Target, a ketopantoate reductase N-terminal domain-containing protein from Tersicoccus phoenicis: MPEGMTFKKRKIAVLGAGVIGQVYAARLHEAGADVTLLARGKRLAELQAHGVRYRCEYPGLEERIVPVPVADIAEPFEVDVVLVAVRSQDLRVALEAVARMGKPIVVTLMHLGGQRAELERTVDP

Starting nanobody: QVQLQESGGGLVQAGGSLRLSCAASGRIDNILPMGWYRQAPGKERELVATIFDDGFTIYADSVRGRFTIARDNAKNTVYLQMNSLNPEDTAVYYCNALRVDRATGEVDMYWGQGTQVTVSS

Folding the sequences together gives this model.
Amino acid sequence: MPEGMTFKKRKIAVLGAGVIGQVYAARLHEAGADVTLLARGKRLAELQAHGVRYRCEYPGLEERIVPVPVADIAEPFEVDVVLVAVRSQDLRVALEAVARMGKPIVVTLMHLGGQRAELERTVDP
Amino acid sequence: QVQLQESGGGLVQAGGSLRLSCAASGRIDNILPMGWYRQAPGKERELVATIFDDGFTIYADSVRGRFTIARDNAKNTVYLQMNSLNPEDTAVYYCNALRVDRATGEVDMYWGQGTQVTVSS
């Protein structure tokens, strides 16, 4: 029997602020989830200043700014669920970040490399 | 409280095509992404394709250009058209959906039972 995985009210982190991470964080936030996007460096500063610029290639969807909560990946951030949206070359940094999150449920959103150009048109870095 | 029903798997020769379907039923409001993951024997489950309720799509590199995901929001059903199949596509394909409860902010994740796709050389 296919059983859904039901969580009580969950604090969610999206780990990695590339295109995939920004899309998931933006859409979950708009739907009412308690989600925070974890980023570092220049990307963190940009997201803190401007939010996620969400742009869909399909007709009828307008470009918009989504004010997703953002936090520094280097800081401890206790969460119930972490959605891992980093590329394989960043996996070590991701594992270190998860170690600072308590014992979250980890879900990987791995590896969509060839769609990067389409995704960049949807989410403006 | 959400049930995902997969169909369309089977055995196909290399170069062939299959179309998978996944219908969501039950508490179907605010299902945001729906999509497909696959797991080959001895490998980790991996993303194949995902589509959000606004039409935004994500494809794994290994299937881009060969697979197409589409979504019928009125039926809460997603379809995966798989063309130019090769033996490396052999796996159990699982439907996945994320639902957000707007009142509480809770996120629920659902998986289907899986459907076997086998591509013979």

The site centred on a helical face of the target, where I20, V23, Y24, L28 and A31 offered largely nonpolar surface around the charged R27. The nanobody's CDR1 and CDR2 covered this face, while CDR3 reached toward the target's K8 and I12. Residues are numbered sequentially along each chain, not by an antibody scheme.

All structures and binding effects described here were inferred by computation, not observed. Each variant was made from, and compared with, the best design so far, called the template.

## Variant 1: position 110

The first mutation was Y to M at position 110, in CDR3, where tyrosine grazed the target's M5 and T6. The result was a predicted gain, and the variant became the template. Methionine only brushed T6, so its own contacts did not explain the gain. Elsewhere, binder N30, D53 and T104 acquired hydrogen bonds to target A31, Y58 and R10, respectively.

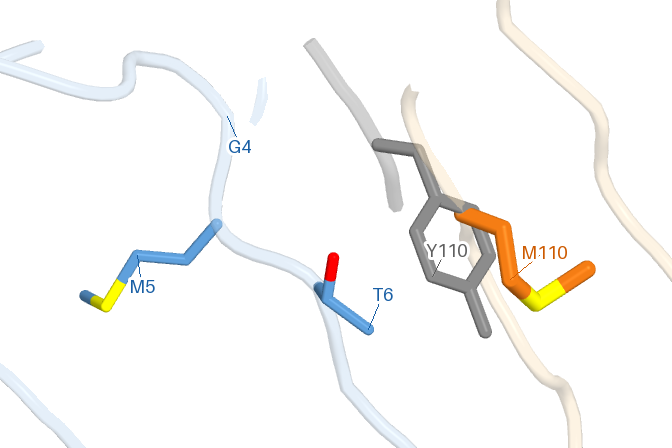
Y to M at position 110 beside target G4, M5 and T6, with the old side chain gray, the new one orange and target residues blue. Each close-up shows one of several predicted models, with close polar atoms joined by dashes; the discussion ignores those that don't recur across predictions.

## Variant 2: position 107

V was changed to I at position 107. This CDR3 valine lay against target F7, I12 and L28, its backbone hydrogen-bonded to that of K9. The mutation was expected to reduce affinity sharply and was discarded. Isoleucine kept all these contacts except L28, and CDR2 lost several of its own. The extra carbon may have fitted poorly, shifting the binder.

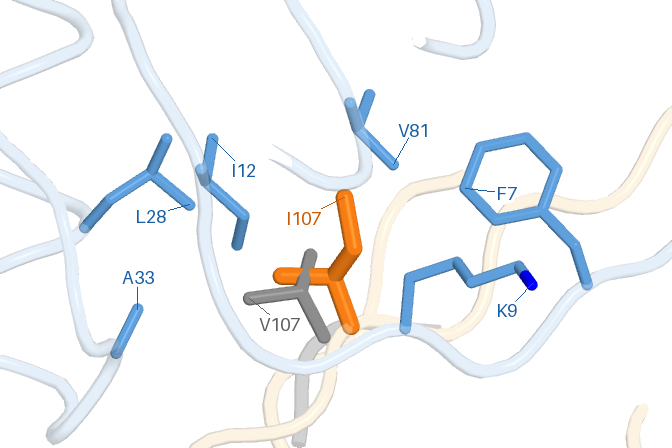
V to I at position 107, with target F7, K9, I12 and L28.

## Variant 3: positions 52 and 105

F to N at position 52 accompanied G to W at position 105. The CDR2 phenylalanine covered target V23, Y24 and R27, and the CDR3 glycine skirted K9, R10 and G32 to D34. This was a much poorer predicted binder, so the template stood. In an altered pose, N52 retained only R27, while W105 pressed against target K9, R10, G32 and A33. Lost nonpolar contact or added bulk could have been responsible.

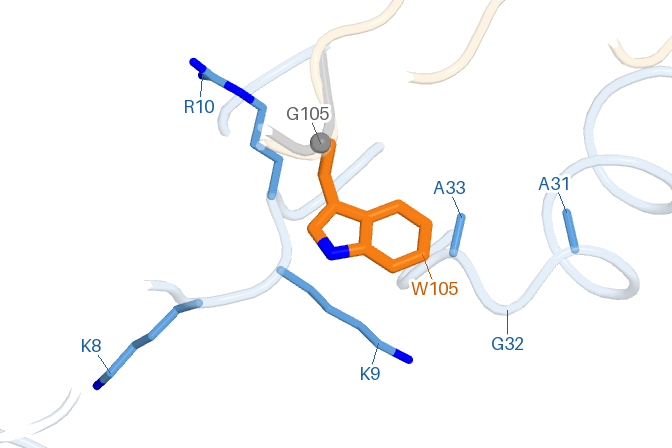
G to W at position 105 near target K9, R10, G32 and A33, with the old binder overlaid on the new pose.

## Variant 4: positions 52 and 57

Both mutations fell in CDR2: F to V at position 52, on target V23, Y24 and R27, and T to N at position 57, which lightly touched target E57. A large predicted loss ruled the pair out. No reliable binding arrangement emerged. Removing the ring was a plausible cause, though its effect was not isolated.

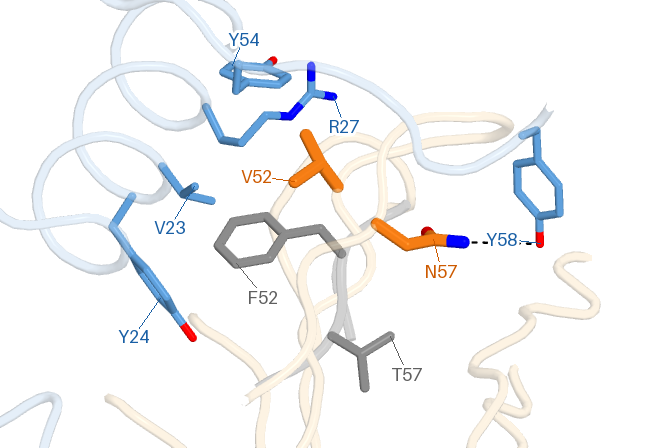
F to V at position 52 and T to N at position 57, with target V23, Y24, R27 and Y58.

## Variant 5: positions 104 and 106

In CDR3, T to D at position 104 joined E to D at position 106. The threonine made a backbone hydrogen bond with target R10, and the glutamate lay along K8, K9 and R10. Predicted affinity fell steeply, and neither mutation was kept. D104 merely grazed K9, and D106 did likewise with K8 and K9. Despite the basic surroundings, added negative charge apparently could not replace reach and fit.

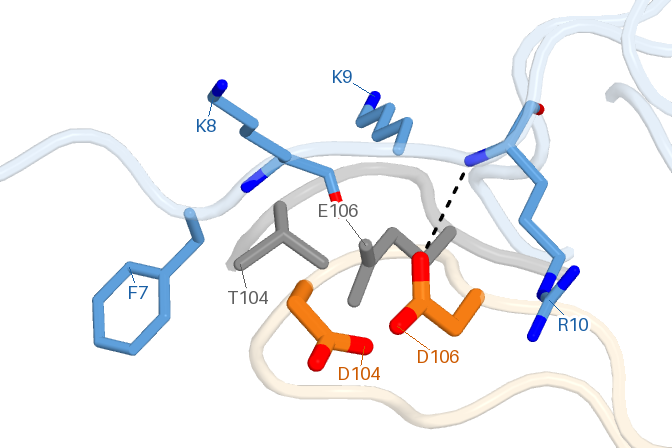
T to D at position 104 and E to D at position 106, beside target K8, K9 and R10.

## Variant 6: positions 57 and 108

T to K at position 57 was combined with D to E at position 108. The threonine brushed target E57, and the CDR3 aspartate formed a salt bridge with K8. The pair was expected to enhance affinity and entered the template. Yet K57 stayed marginal, and E108 lay against K8 without the bridge. Binder Y94 gained contact with target P2, but the contacts offered no clear explanation.

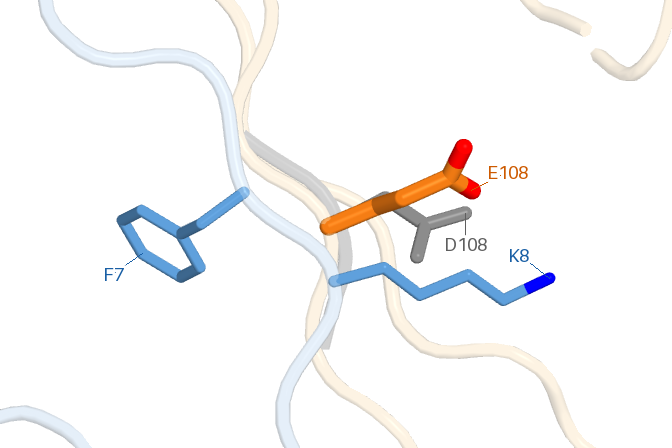
D to E at position 108, with target F7 and K8.

## Variant 7: positions 56 and 107

The mutations were F to L at position 56 and V to A at position 107. The CDR2 phenylalanine contacted target V23 and E57, and the valine met I12 and L28. The variant was a far poorer predicted binder and was dropped. L56 kept only V23, and A107 only the backbone bond to K9. Both smaller side chains probably left surface uncovered.

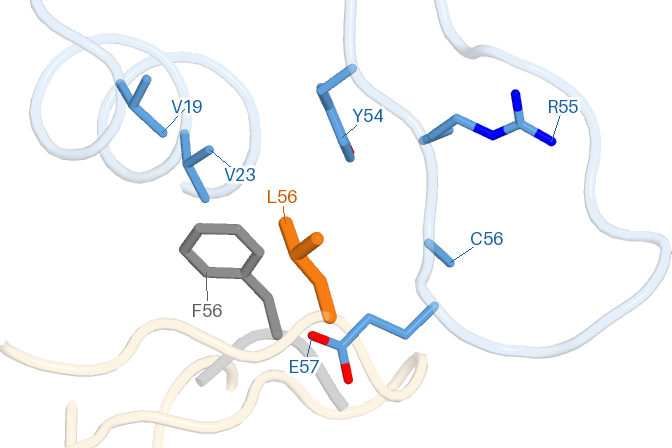
F to L at position 56, near target V23 and E57.

## Variant 8: position 32

L became A at position 32, in CDR1, where leucine rested on target R27, L28 and A31. A predicted loss followed, leaving the template in place. Alanine made no stable contact with the target, presumably being too short to reach the helix.

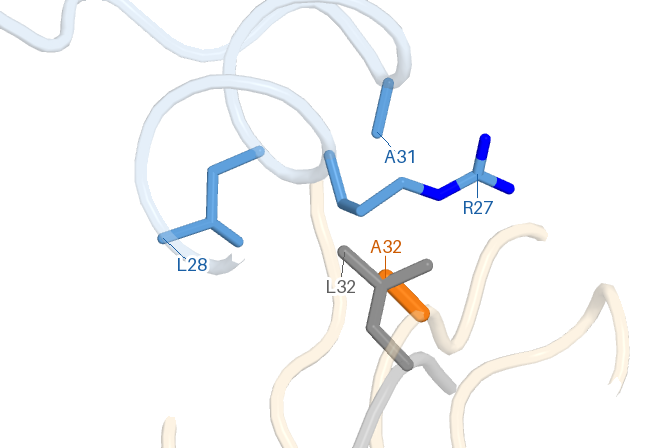
L to A at position 32, facing target R27, L28 and A31.

## Variant 9: positions 53 and 54

CDR2 received D to W at position 53 and D to W at position 54. Both aspartates formed salt bridges with target R27, and D54 also hydrogen-bonded to Y54 and touched C56. The change was expected to reduce affinity severely and was rejected. No dependable pose was found, probably because two bulky, neutral rings had replaced the arginine's charge partners.

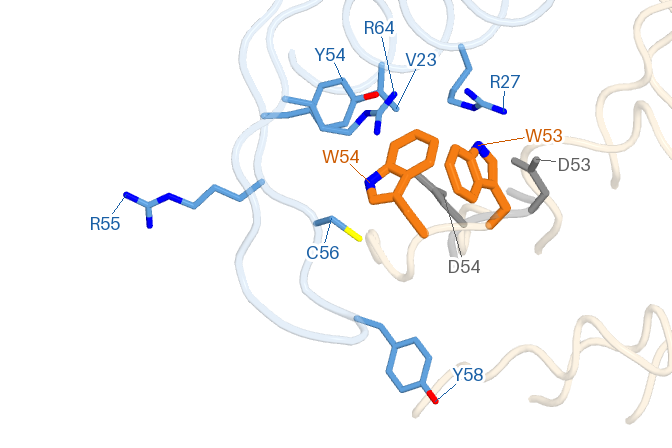
D to W at positions 53 and 54, with target R27, Y54 and C56.

## Variant 10: positions 98 and 100

L to I at position 98 came with V to I at position 100, both in CDR3. The leucine met target Y24, and the valine covered A31, G32 and A33. The predicted loss was large, so both were set aside. I100 added L28, but I98 only skimmed Y24 and L28, and binder L32 and V107 lost their L28 contacts. The altered shapes may have disturbed neighbours sharing this patch.

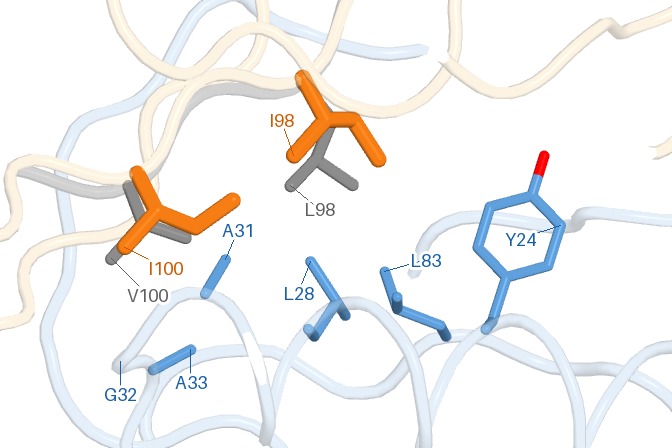
L to I at position 98 and V to I at position 100, with target Y24, L28 and A31.

## Variant 11: position 52

The sole mutation was F to Q at position 52, whose ring spanned target V23, Y24 and R27. It produced a poorer predicted binder and was not retained. Like asparagine earlier, glutamine held only R27, suggesting that a polar amide could not replace the ring on V23 and Y24.

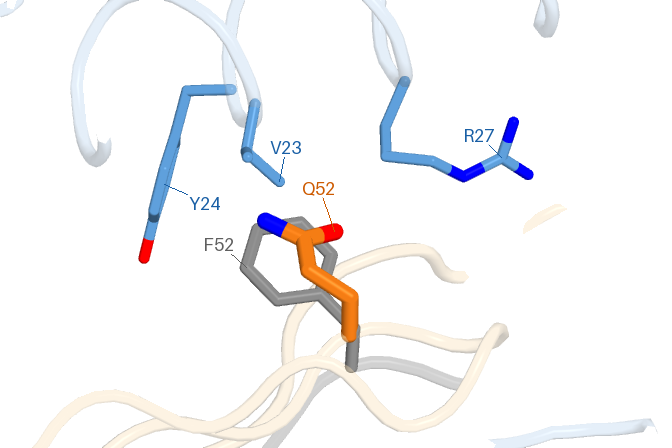
F to Q at position 52, facing target V23, Y24 and R27.

## Variant 12: positions 56 and 108

F to L at position 56, beside target V23 and E57, was paired with E to D at position 108, beside K8. The combination was expected to reduce affinity, and the template remained. L56 touched target V23, R27 and R121, and D108 stayed against K8. However, binder D53 lost its salt bridge and R99 approached the like-charged target K8, either of which might have been costly.

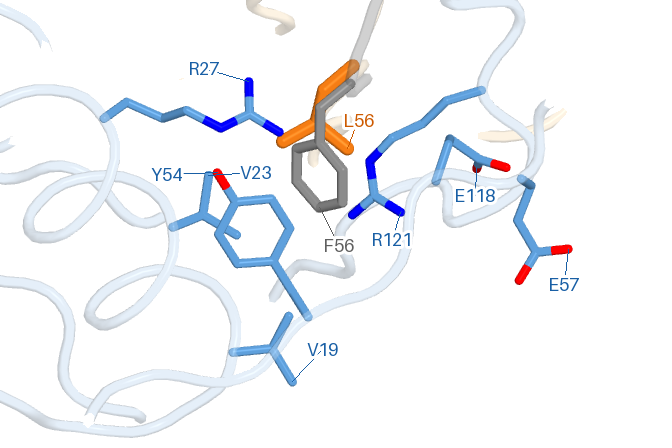
F to L at position 56, with target V23, R27, E57 and R121.

## Variant 13: position 32

L was replaced by H at position 32, against target R27, L28 and A31. This brought a predicted loss and was not adopted. Histidine hydrogen-bonded to R27 and kept A31, but left L28. The polar bond apparently did not repay the missing hydrophobic contact.

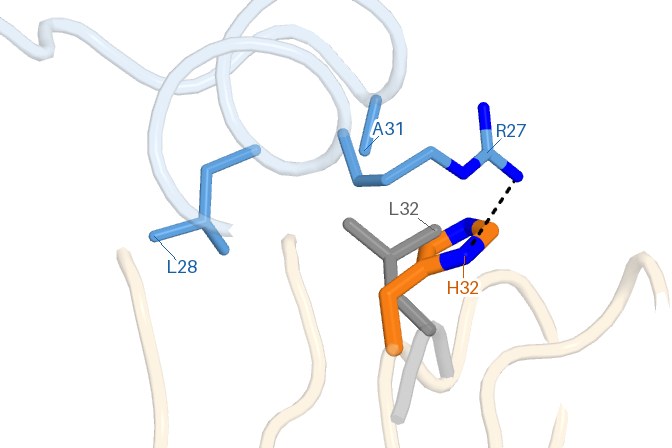
L to H at position 32, with target R27, L28 and A31.

## Variant 14: positions 32 and 110

L to I at position 32 accompanied M to Y at position 110. The leucine sat on target R27, L28 and A31, and the methionine grazed T6. This better predicted binder became the template. I32 preserved all three contacts, and the restored Y110 settled against target M5. Binder M109 gained a backbone hydrogen bond with T6, although D54 lost its salt bridge. Closer pairing with the target's N-terminal strand may have helped, but neither mutation could be credited alone.

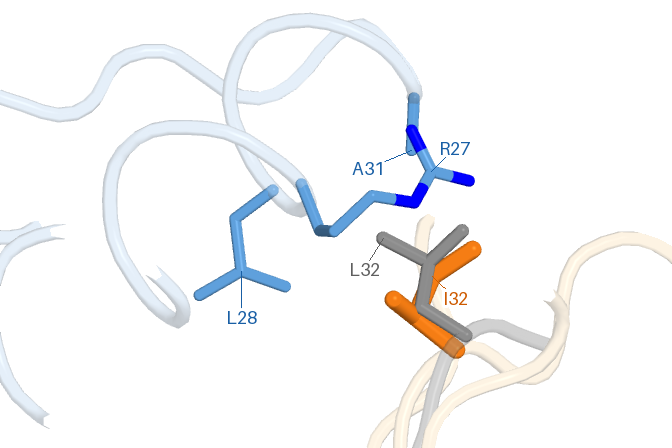
L to I at position 32, with target R27, L28 and A31.

## Variant 15: positions 32 and 52

I to W at position 32, on target R27, L28 and A31, joined F to Y at position 52, on V23, Y24 and R27. A large predicted loss meant neither was carried forward. W32 lost L28 and Y52 lost Y24. Binder D54 formed salt bridges with target R27 and R64, but D53 lost its own. The larger side chains probably fitted the helix poorly.

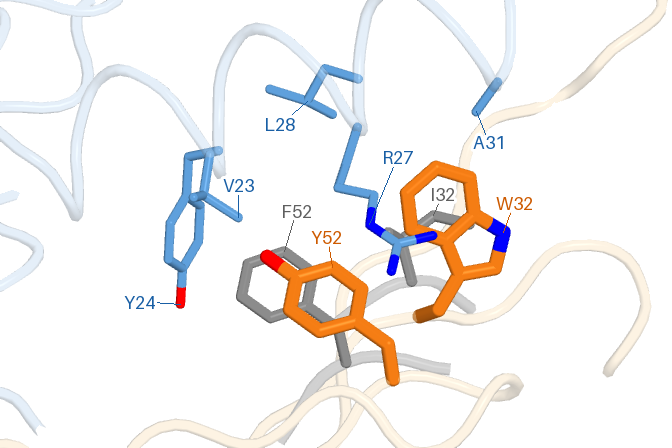
I to W at position 32 and F to Y at position 52, with target Y24, R27 and L28.

## Variant 16: position 105

G became A at position 105, which skirted target K9, R10 and G32 to D34. Predicted affinity was essentially unchanged, and the template was kept. Alanine made the same glancing contacts, while binder E106 gained a salt bridge with target K8. There seemed to be room for a methyl group, but little use for it.

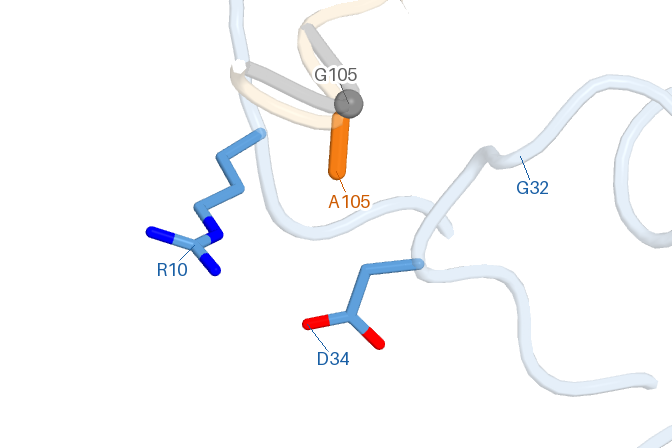
G to A at position 105, near target R10, G32 and D34.

## The resulting design

Variant 14 was the best overall: QVQLQESGGGLVQAGGSLRLSCAASGRIDNIIPMGWYRQAPGKERELVATIFDDGFKIYADSVRGRFTIARDNAKNTVYLQMNSLNPEDTAVYYCNALRVDRATGEVEMYWGQGTQVTVSS

It was a far better predicted binder than the start, with a confidently modelled interface. It carried L to I at position 32, T to K at position 57 and D to E at position 108, with tyrosine back at 110.

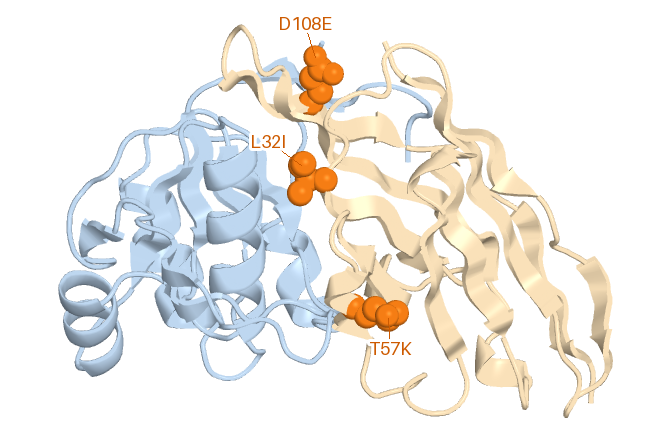
The final complex, with the target pale blue, the binder pale orange and side chains differing from the start as orange spheres.

## What the target favored

On the helical face, the predictions favored phenylalanine at binder position 52, covering target V23 and Y24, and leucine or isoleucine at 32, reaching L28. They also favored keeping F56 against target V23 and the aspartates at 53 and 54 near R27 and Y54, although these were only changed in paired mutations.

In CDR3, the preferred arrangement placed V107 against target I12, paired the backbones of binder 107 and 109 with the target's N-terminal strand, and set glutamates at 106 and 108 beside K8. Binder L98, V100 and T104 were best retained, again on evidence from pairs. Position 105 accepted glycine or alanine, and methionine and tyrosine each appeared at 110 in an improved design.

The predictions argued against polar replacements at 32 and 52, shortening 32, and bulky rings in place of the aspartates. Even valine to isoleucine at 107 was strongly disfavored, suggesting that the target's hydrophobic patches required side chains of the right shape as well as the right chemistry.